# A minibinder on the strand, loop and helix surface of UPF0145 protein BJF95_09690

The binder covers a mixed surface of its target, UPF0145 protein BJF95_09690 from the Rhizobium/Agrobacterium group: a strand with exposed backbone, greasy loops beside it, and a helix rich in acidic residues. The target sequence shown may be a single domain of the protein.

Target sequence: MILTTSIDIPNRKIDRVVSIVANEVAIGLNIFKDIANNWRGFIGGRSSTSEKALKEARNACLEGLKHEAAEAGANAVIAVNVNYSQISTTGSGDILFIAATGTAVVLQEQ

Starting binder sequence: SPNIFIVSMSPRGAEQFVAALEAGDEAAAVQVLLDSVERNLRRYPDDKEKQRRNREQAAQFREILAQQ

Predicted structure:
Amino acid sequence: MILTTSIDIPNRKIDRVVSIVANEVAIGLNIFKDIANNWRGFIGGRSSTSEKALKEARNACLEGLKHEAAEAGANAVIAVNVNYSQISTTGSGDILFIAATGTAVVLQEQ
Amino acid sequence: SPNIFIVSMSPRGAEQFVAALEAGDEAAAVQVLLDSVERNLRRYPDDKEKQRRNREQAAQFREILAQQ
Repeated sequence: MILTTSIDIPNRKIDRVVSIVANEVAIGLNIFKDIANNWRGFIGGRSSTSEKALKEARNACLEGLKHEAAEAGANAVIAVNVNYSQISTTGSGDILFIAATGTAVVLQEQ
Repeated sequence: SPNIFIVSMSPRGAEQFVAALEAGDEAAAVQVLLDSVERNLRRYPDDKEKQRRNREQAAQFREILAQQ
């Protein structure tokens, strides 16, 4: 399934717009077993482990977006937007969110 | 990583999760995570690796809830 940030796909006609689709991913430590301060040091340190976790989370977010589009009867998603945000909690540490949105469409078959 | 959770959720699930965290309601926050993992089990019925990972994650969250 094609995902693109563009509003069109070269050499592919959009037959119809199906819906807006969205998916989110929450990323945190297993903080209900660990001290929340460890999470801030993990994310802020730019370690190879935190970079891998962010990549995995982004991929999981985009996989969920594809799933929502397929369930809606689409074969592509255009105008994909990916946003990152952080929510600070008292005592529980920080949670990172990756949010993806897009327009689910049906492309004409080639 | 064994000490990180990565959980896909709907926009509504994310709103519920944030609300639980802001209220300091740990049990409600973990319940949203568990509900989201159970939804992910239904999303990917034929992906054996996602099924294994999601079942393991659900078991961890159920254990945390049982201690509440």

Structures and binding changes alike were computed, not measured: a structure prediction model judged the interface of every variant.

In the starting model, the binder's first strand ran along the target's strand, with backbone hydrogen bonds from Phe5, Val7 and Met9 to target Gly28, Ala26 and Glu24. Binder helix 1 lay on target Ile95 and Phe97, and helix 2 reached target Phe32. Binder Arg39 and Arg43 formed salt bridges with target Glu68. Each variant below was built on the best design so far, called the parent sequence.

## Helix 1, the first strand and the Phe32 loop

The first variant combined Ser1 to Asp, Phe17 to Leu and Ile64 to Val. It was evaluated for its effect on binding to the target, and the predicted call was favorable, so it became the parent sequence. In helix 1, Phe17 had packed on target Ala26, Ile95 and Phe97, while Leu17 kept only Phe97. Val64, in helix 3, still packed on target Phe32, and residue 1 had no steady contact either way. These contacts do not explain the gain.

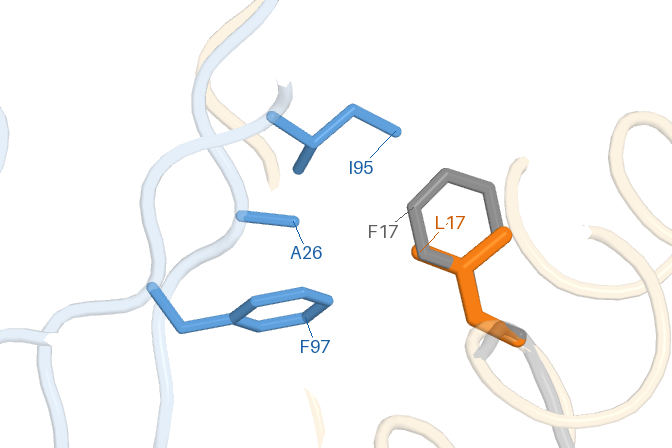
Close-up of Phe17 to Leu near target Ala26, Ile95 and Phe97, with the old side chain in gray, the new one in orange and the target's residues in blue. In every panel, a dashed line is a polar contact in that particular model; the text goes by what most predictions agree on, which may be fewer bonds.

Next came Asn3 to Pro, Ile6 to Leu and Val30 to Ala, best thought of as a neutral set of mutations for predicted binding; the parent sequence was kept. Asn3 lost its backbone hydrogen bond with target Asn30, and Pro3 made only light contact nearby. Leu6, in the strand, still packed on target Glu56 and Ala57, and Ala30, in helix 2, still met Phe32. The pose shifted, but the greasy character of positions 6 and 30 survived, which may be why little changed.

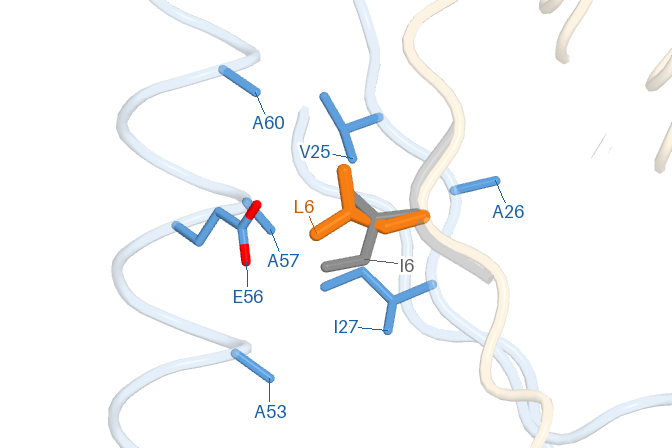
Close-up of Ile6 to Leu, with target Val25, Ala53, Glu56 and Ala57 among the residues drawn.

Pro11 to Gln, Ala14 to Gly and Glu26 to Thr were then made together. Predicted binding of the target deteriorated, and the parent sequence stood. In helix 1, Pro11 had packed on target Ala22 and Ala14 on Glu24 and Phe97; Gln11 and Gly14 only grazed those residues. Thr26, in helix 2, still packed on Phe32. Glycine's missing methyl group may have cost some contact, though no single mutation was isolated.

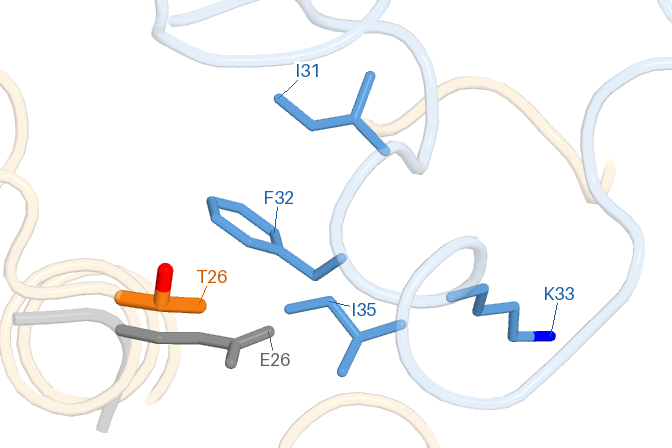
Close-up of Glu26 to Thr, with target Ile31, Phe32, Lys33 and Ile35 drawn.

The variant with Glu22 to Lys, Lys48 to Pro and Val64 to Ile should bind the target just as the parent sequence does, by prediction, and was not carried forward. Positions 22 and 48 had no steady target contact before or after. Ile64 packed on target Phe32 as Val64 had, plausibly because both are greasy and similar in size.

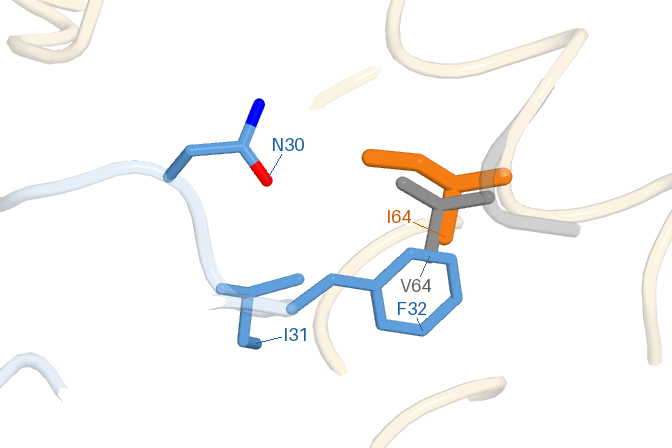
Close-up of Val64 to Ile beside target Asn30, Ile31 and Phe32.

## The strand pairing and the helix contacts around it

Ile4 to Tyr, Val7 to Asp and Lys50 to Trp were evaluated together, and the predicted call was strongly unfavorable. The parent sequence remained. There, Ile4 packed on target Phe42, Val7 shared a backbone hydrogen bond with Ala26, and Lys50, in helix 3, formed a salt bridge with Glu63. The variant could not be placed with confidence, so its new contacts are unknown. A charged Asp in the paired strand is one plausible cause; Trp50 also gave up a charge partner.

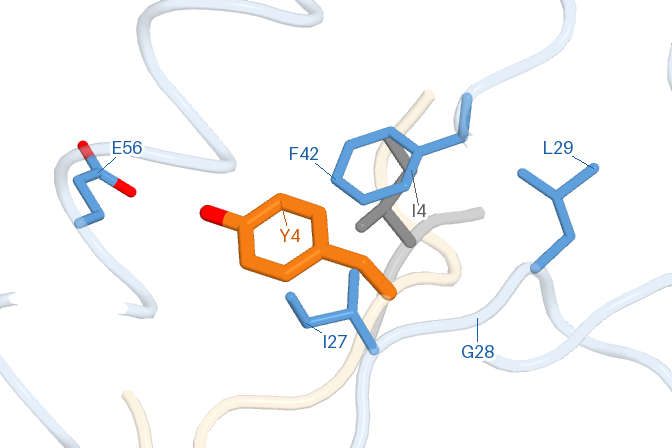
Close-up of Ile4 to Tyr, with the variant laid onto the earlier design's pose, near target Ile27, Gly28, Leu29, Phe42 and Glu56.

Think of Val7 to Met with Arg53 to Ser as a large predicted downgrade to binding; neither mutation was kept. Val7 had its backbone bond to target Ala26, and Arg53, in helix 3, a salt bridge with target Glu56. No trustworthy pose emerged. Serine cannot replace arginine's charge, but longer, more flexible Met7 may equally be to blame.

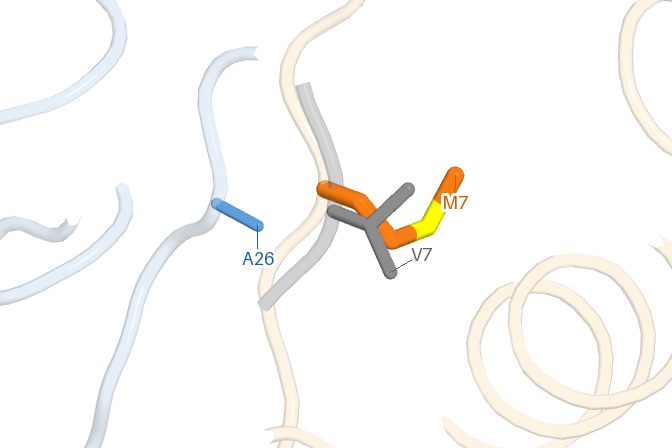
Close-up of Val7 to Met beside target Ala26.

With Leu21 to Lys, Glu26 to Gln and Lys50 to Arg, predicted binding deteriorated badly, and the parent sequence was retained. Leu21, in helix 1, had packed on target Thr89 and Ile95; Lys21 kept Ile95 and gained a hydrogen bond to Ser92. Gln26 only skimmed Phe32 and Trp39, Arg50 lost the firm salt bridge with Glu63, and unchanged Arg53 lost its own with Glu56. The weakened charge pairing may have outweighed the new hydrogen bond.

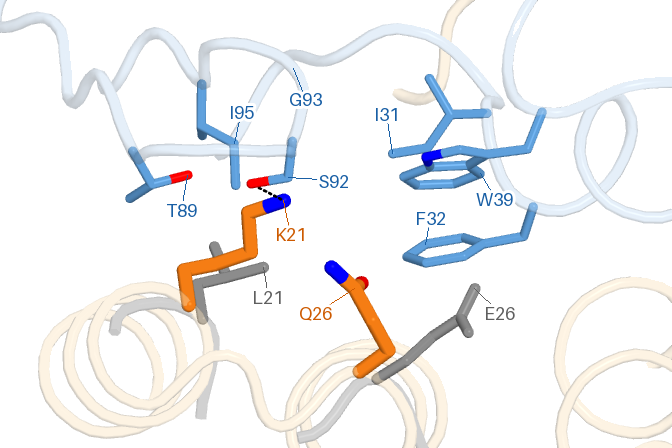
Close-up of Leu21 to Lys and Glu26 to Gln, with target Phe32, Trp39, Ser92 and Ile95 among the residues drawn.

The Met9 to Asn, Pro11 to Lys mutant should bind the target far less avidly than the parent sequence, according to the model, and was set aside. Met9 had packed on target Glu24 and Ala26 while its backbone bonded to Glu24; Pro11 had packed on Ala22. The new arrangement was too uncertain to read. Both mutations replaced greasy surface with polar groups, a likely but unproven cause.

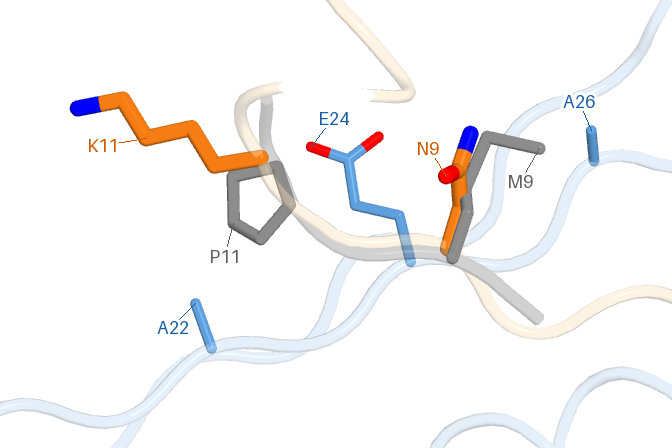
Close-up of Met9 to Asn and Pro11 to Lys, with the variant laid onto the earlier design's pose, near target Ala22, Glu24 and Ala26.

## The start of the strand: positions 3, 4 and 6

Asn3 to Pro, Ile4 to Tyr and Ile6 to Leu were evaluated as a set, and the predicted call was favorable; all three entered the parent sequence. Tyr4 packed on target Ile27, Leu29 and Ala53 and hydrogen-bonded to Glu56, where Ile4 had packed on Phe42. Pro3 made only light contact, and Leu6 stayed against Glu56 and Ala57. Tyrosine's mix of ring and hydroxyl may have helped, since Pro3 and Leu6 had looked neutral earlier alongside Ala30.

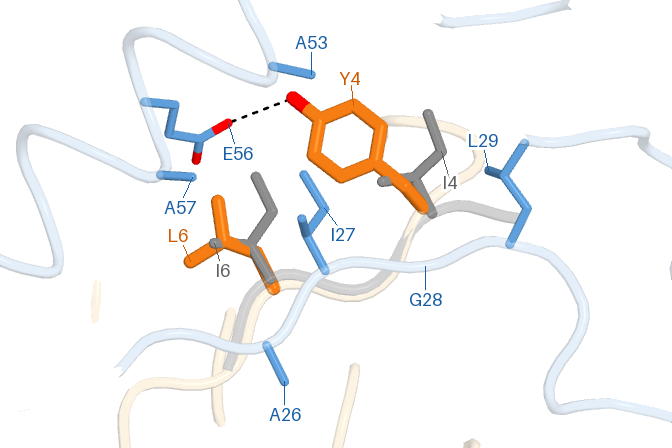
Close-up of Ile4 to Tyr and Ile6 to Leu, with target Ile27, Leu29, Ala53, Glu56 and Ala57 among the residues drawn.

Tyr4 to Thr and Leu6 to Ile followed. Think of the pair as a predicted upgrade to binding, and both were carried forward. Tyr4's contacts gave way to a backbone hydrogen bond with target Gly28, a side-chain hydrogen bond to the backbone of Asn30, and packing on Trp39. Ile6 packed on Ile27, Phe42 and Ala57. As the pose shifted, Pro3 packed on Ile27 and Ala53 and gained a backbone bond with Phe42, while binder Phe61 lost Phe32. Threonine's small size and hydroxyl may suit this stretch, but the two mutations were not separated.

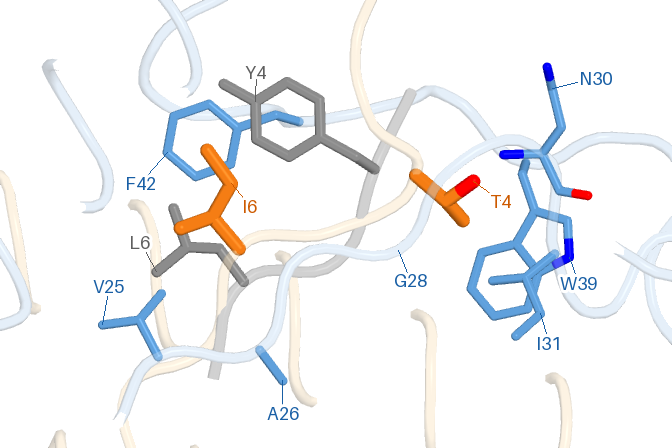
Close-up of Tyr4 to Thr and Leu6 to Ile, with target Gly28, Asn30, Trp39 and Phe42 among the residues drawn.

## The middle of the strand

With Phe5 to Thr and Ser8 to Tyr, predicted binding deteriorated sharply, leaving the parent sequence in place. Phe5 had packed on target Ala26, Ile27, Gly28, Ile31, Phe32 and Ile95, with a backbone bond to Gly28; Ser8 had hydrogen-bonded to Asn23. No reliable pose replaced them. Threonine is far smaller than phenylalanine and could hardly fill the same greasy site, though Tyr8 may also have interfered.

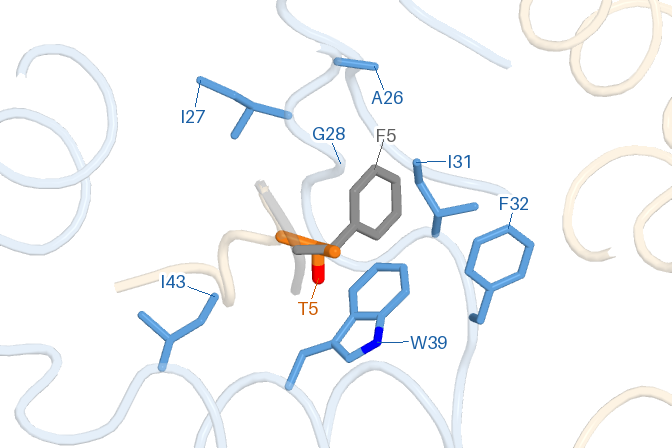
Close-up of Phe5 to Thr, with target Ala26, Ile27, Ile31 and Phe32 among the residues drawn.

The Pro2 to Tyr, Val7 to Glu mutant should bind the target much less avidly than the parent sequence, the model suggested, and was dropped. Pro2 had no steady target contact, while Val7 had its backbone bond with Ala26. The modelled pose was not dependable. Glutamate's charge in the strand is the likelier culprit, by inference only.

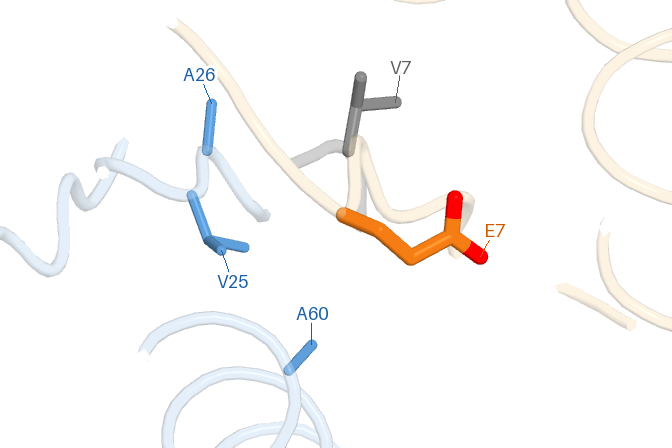
Close-up of Val7 to Glu, with target Val25, Ala26 and Ala60 drawn.

Phe5 to Leu and Val7 to Ser were evaluated together, and the predicted call was heavily unfavorable; the parent sequence did not change. Phe5's broad greasy contact and Val7's backbone bond with target Ala26 had no confidently modelled successors. Leu5 is greasy but lacks the aromatic ring, and Ser7 is smaller and more polar than valine; either could contribute.

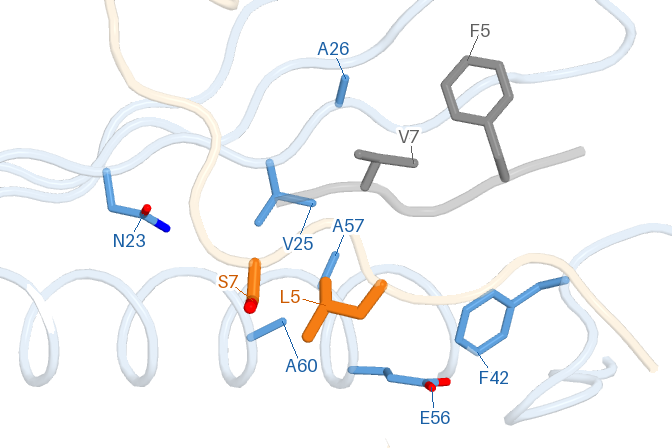
Close-up of Phe5 to Leu and Val7 to Ser, with the variant laid onto the earlier design's pose, near target Val25, Ala26, Phe42 and Ala57, among others.

## The strand's ends and the facing helices

Think of Pro3 to Asn, Thr4 to Ile and Glu56 to Ala as a predicted downgrade to binding; none was adopted. Asn3 exchanged Pro3's packing and backbone bond with target Phe42 for a backbone bond with Asn30. Ile4 packed on Ala53 but lost Thr4's hydrogen bonds and Trp39. Ala56, in helix 3, no longer touched target Ile43. Isoleucine has no hydroxyl to replace threonine's side-chain bond, a possible part of the loss.

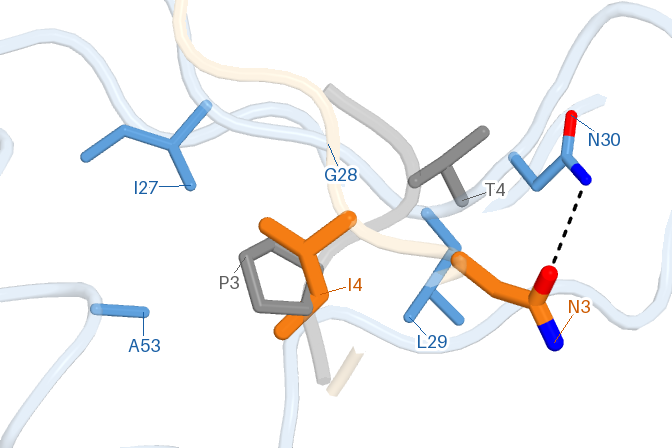
Close-up of Pro3 to Asn and Thr4 to Ile, with the old binder laid onto the new pose, near target Ile27, Gly28, Leu29, Asn30 and Ala53.

With Ser8 to Met and Arg39 to Lys, binding was predicted to deteriorate greatly, and the parent sequence was held. Ser8 had hydrogen-bonded to target Asn23, and Arg39, in helix 2, had paired with Glu68. The model did not settle on a credible pose. Lysine keeps the positive charge, so the bulkier, nonpolar Met8 is the more natural suspect.

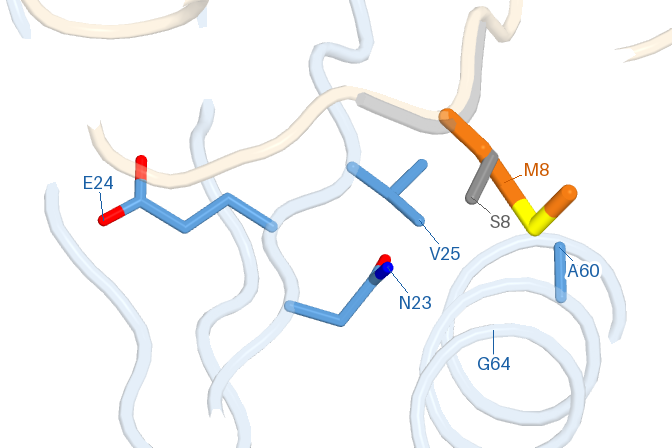
Close-up of Ser8 to Met, with target Asn23, Glu24, Val25, Ala60 and Gly64 drawn.

The Pro3 to Val, Ser8 to Met, Pro11 to Phe mutant should bind the target far less avidly than the parent sequence, by prediction, and was not kept. At stake were Pro3's packing on target Ile27, Phe42 and Ala53, Ser8's bond to Asn23 and Pro11's packing on Ala22. The replacement contacts could not be resolved. Added bulk at positions 8 and 11 may have disturbed the fit.

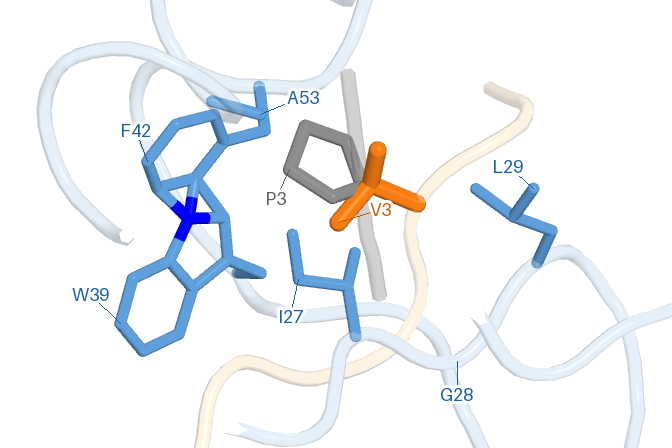
Close-up of Pro3 to Val, with target Ile27, Trp39, Phe42 and Ala53 among the residues drawn.

Thr4 to Gln, Glu49 to Gln and Arg52 to His were evaluated together, and the predicted call was neutral, so the parent sequence stayed. Gln4 kept the backbone bond with target Gly28, and its side chain hydrogen-bonded to the backbones of Ile31, Phe32 and Ile35. Gln49, in helix 3, newly packed on Phe42, while His52 lost a faint touch on Ile43. Pro3's backbone bond moved from Phe42 to Trp39. Glutamine's longer polar side chain plausibly made up for threonine's lost contacts.

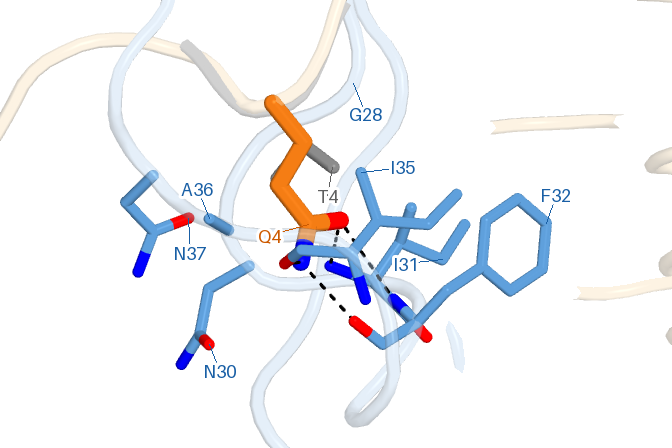
Close-up of Thr4 to Gln, with target Gly28, Asn30, Ile31, Phe32 and Ile35 among the residues drawn.

Think of Pro3 to Ser with Glu26 to Tyr as a severe predicted downgrade to binding, which left the parent sequence intact. Ser3 merely brushed target Asn30. Tyr26 held Ile35 but not Phe32, although it removed a like charge close to Asp34. Thr4 also lost its backbone bond with Gly28 and its packing on Trp39. Serine offers less greasy surface than proline, which may have loosened this end of the strand.

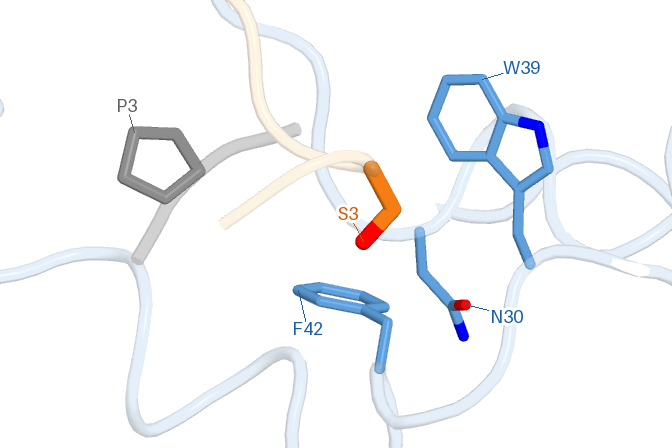
Close-up of Pro3 to Ser, with the old binder laid onto the new pose, near target Asn30, Trp39 and Phe42.

With Val7 to Tyr, Ala14 to Met and Glu49 to Asp, predicted binding deteriorated drastically, and the parent sequence was unchanged. Val7 had bonded through its backbone to target Ala26, Ala14 had packed on Glu24 and Phe97, and Glu49 had no steady contact. No pose was firm enough to interpret. Tyr7 and Met14 are both much larger than the residues they replaced, so crowding is a reasonable guess.

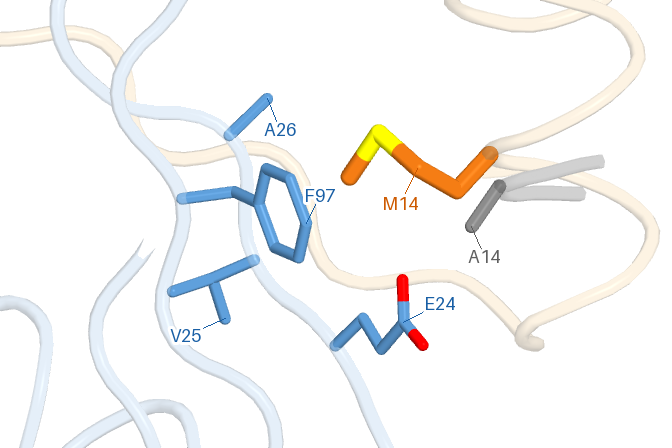
Close-up of Ala14 to Met, with target Glu24, Val25, Ala26 and Phe97 drawn.

## What this target wants from a binder

The best design overall was the parent sequence carrying Asp1, Pro3, Thr4, Leu17 and Val64, with Ile6 as at the start. Its predicted binding was far better than the starting design's.

Final binder sequence: DPPTFIVSMSPRGAEQLVAALEAGDEAAAVQVLLDSVERNLRRYPDDKEKQRRNREQAAQFREVLAQQ

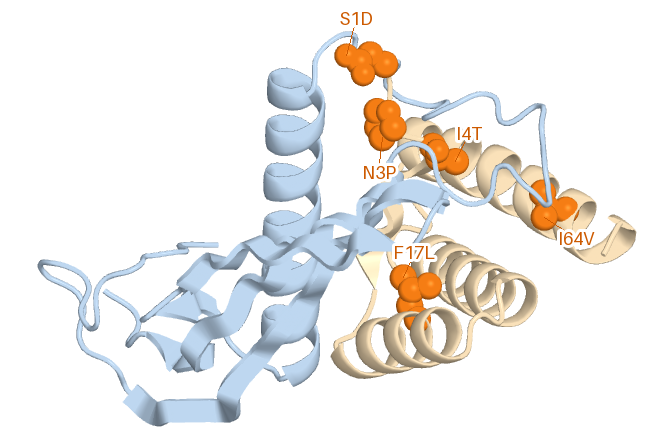
The whole final complex, with the target in pale blue, the binder in pale orange and the side chains that differ from the start as orange spheres.

The predictions favor a strand paired with target residues 24 to 28. Within it, they favor Phe at 5, where Thr and Leu both came with large losses, and compact, greasy Val at 7, where charged, small polar, long and aromatic replacements all did. Met9 and small Ser8 also look worth keeping. All these variants carried other mutations, so the blame is shared.

At the strand's start, Pro3 with Thr4 was favored; Gln4 was tolerated, and position 6 accepted Ile or Leu. On the helices, small Ala14 and greasy Leu17 and Leu21 suit the area around target Phe97 and Ile95, while Val or Ile at 64 suits the Phe32 loop. Glu26 sits near target Asp34, yet Thr, Gln and Tyr there all appeared in weaker variants.

Toward the acidic helix, basic side chains at 39, 43, 50 and 53 pair with target Glu68, Glu63 and Glu56. Arg43 was never varied, and the others changed only in company. The predictions advise against charge or bulk in the paired strand and against giving up these basic partners without a replacement.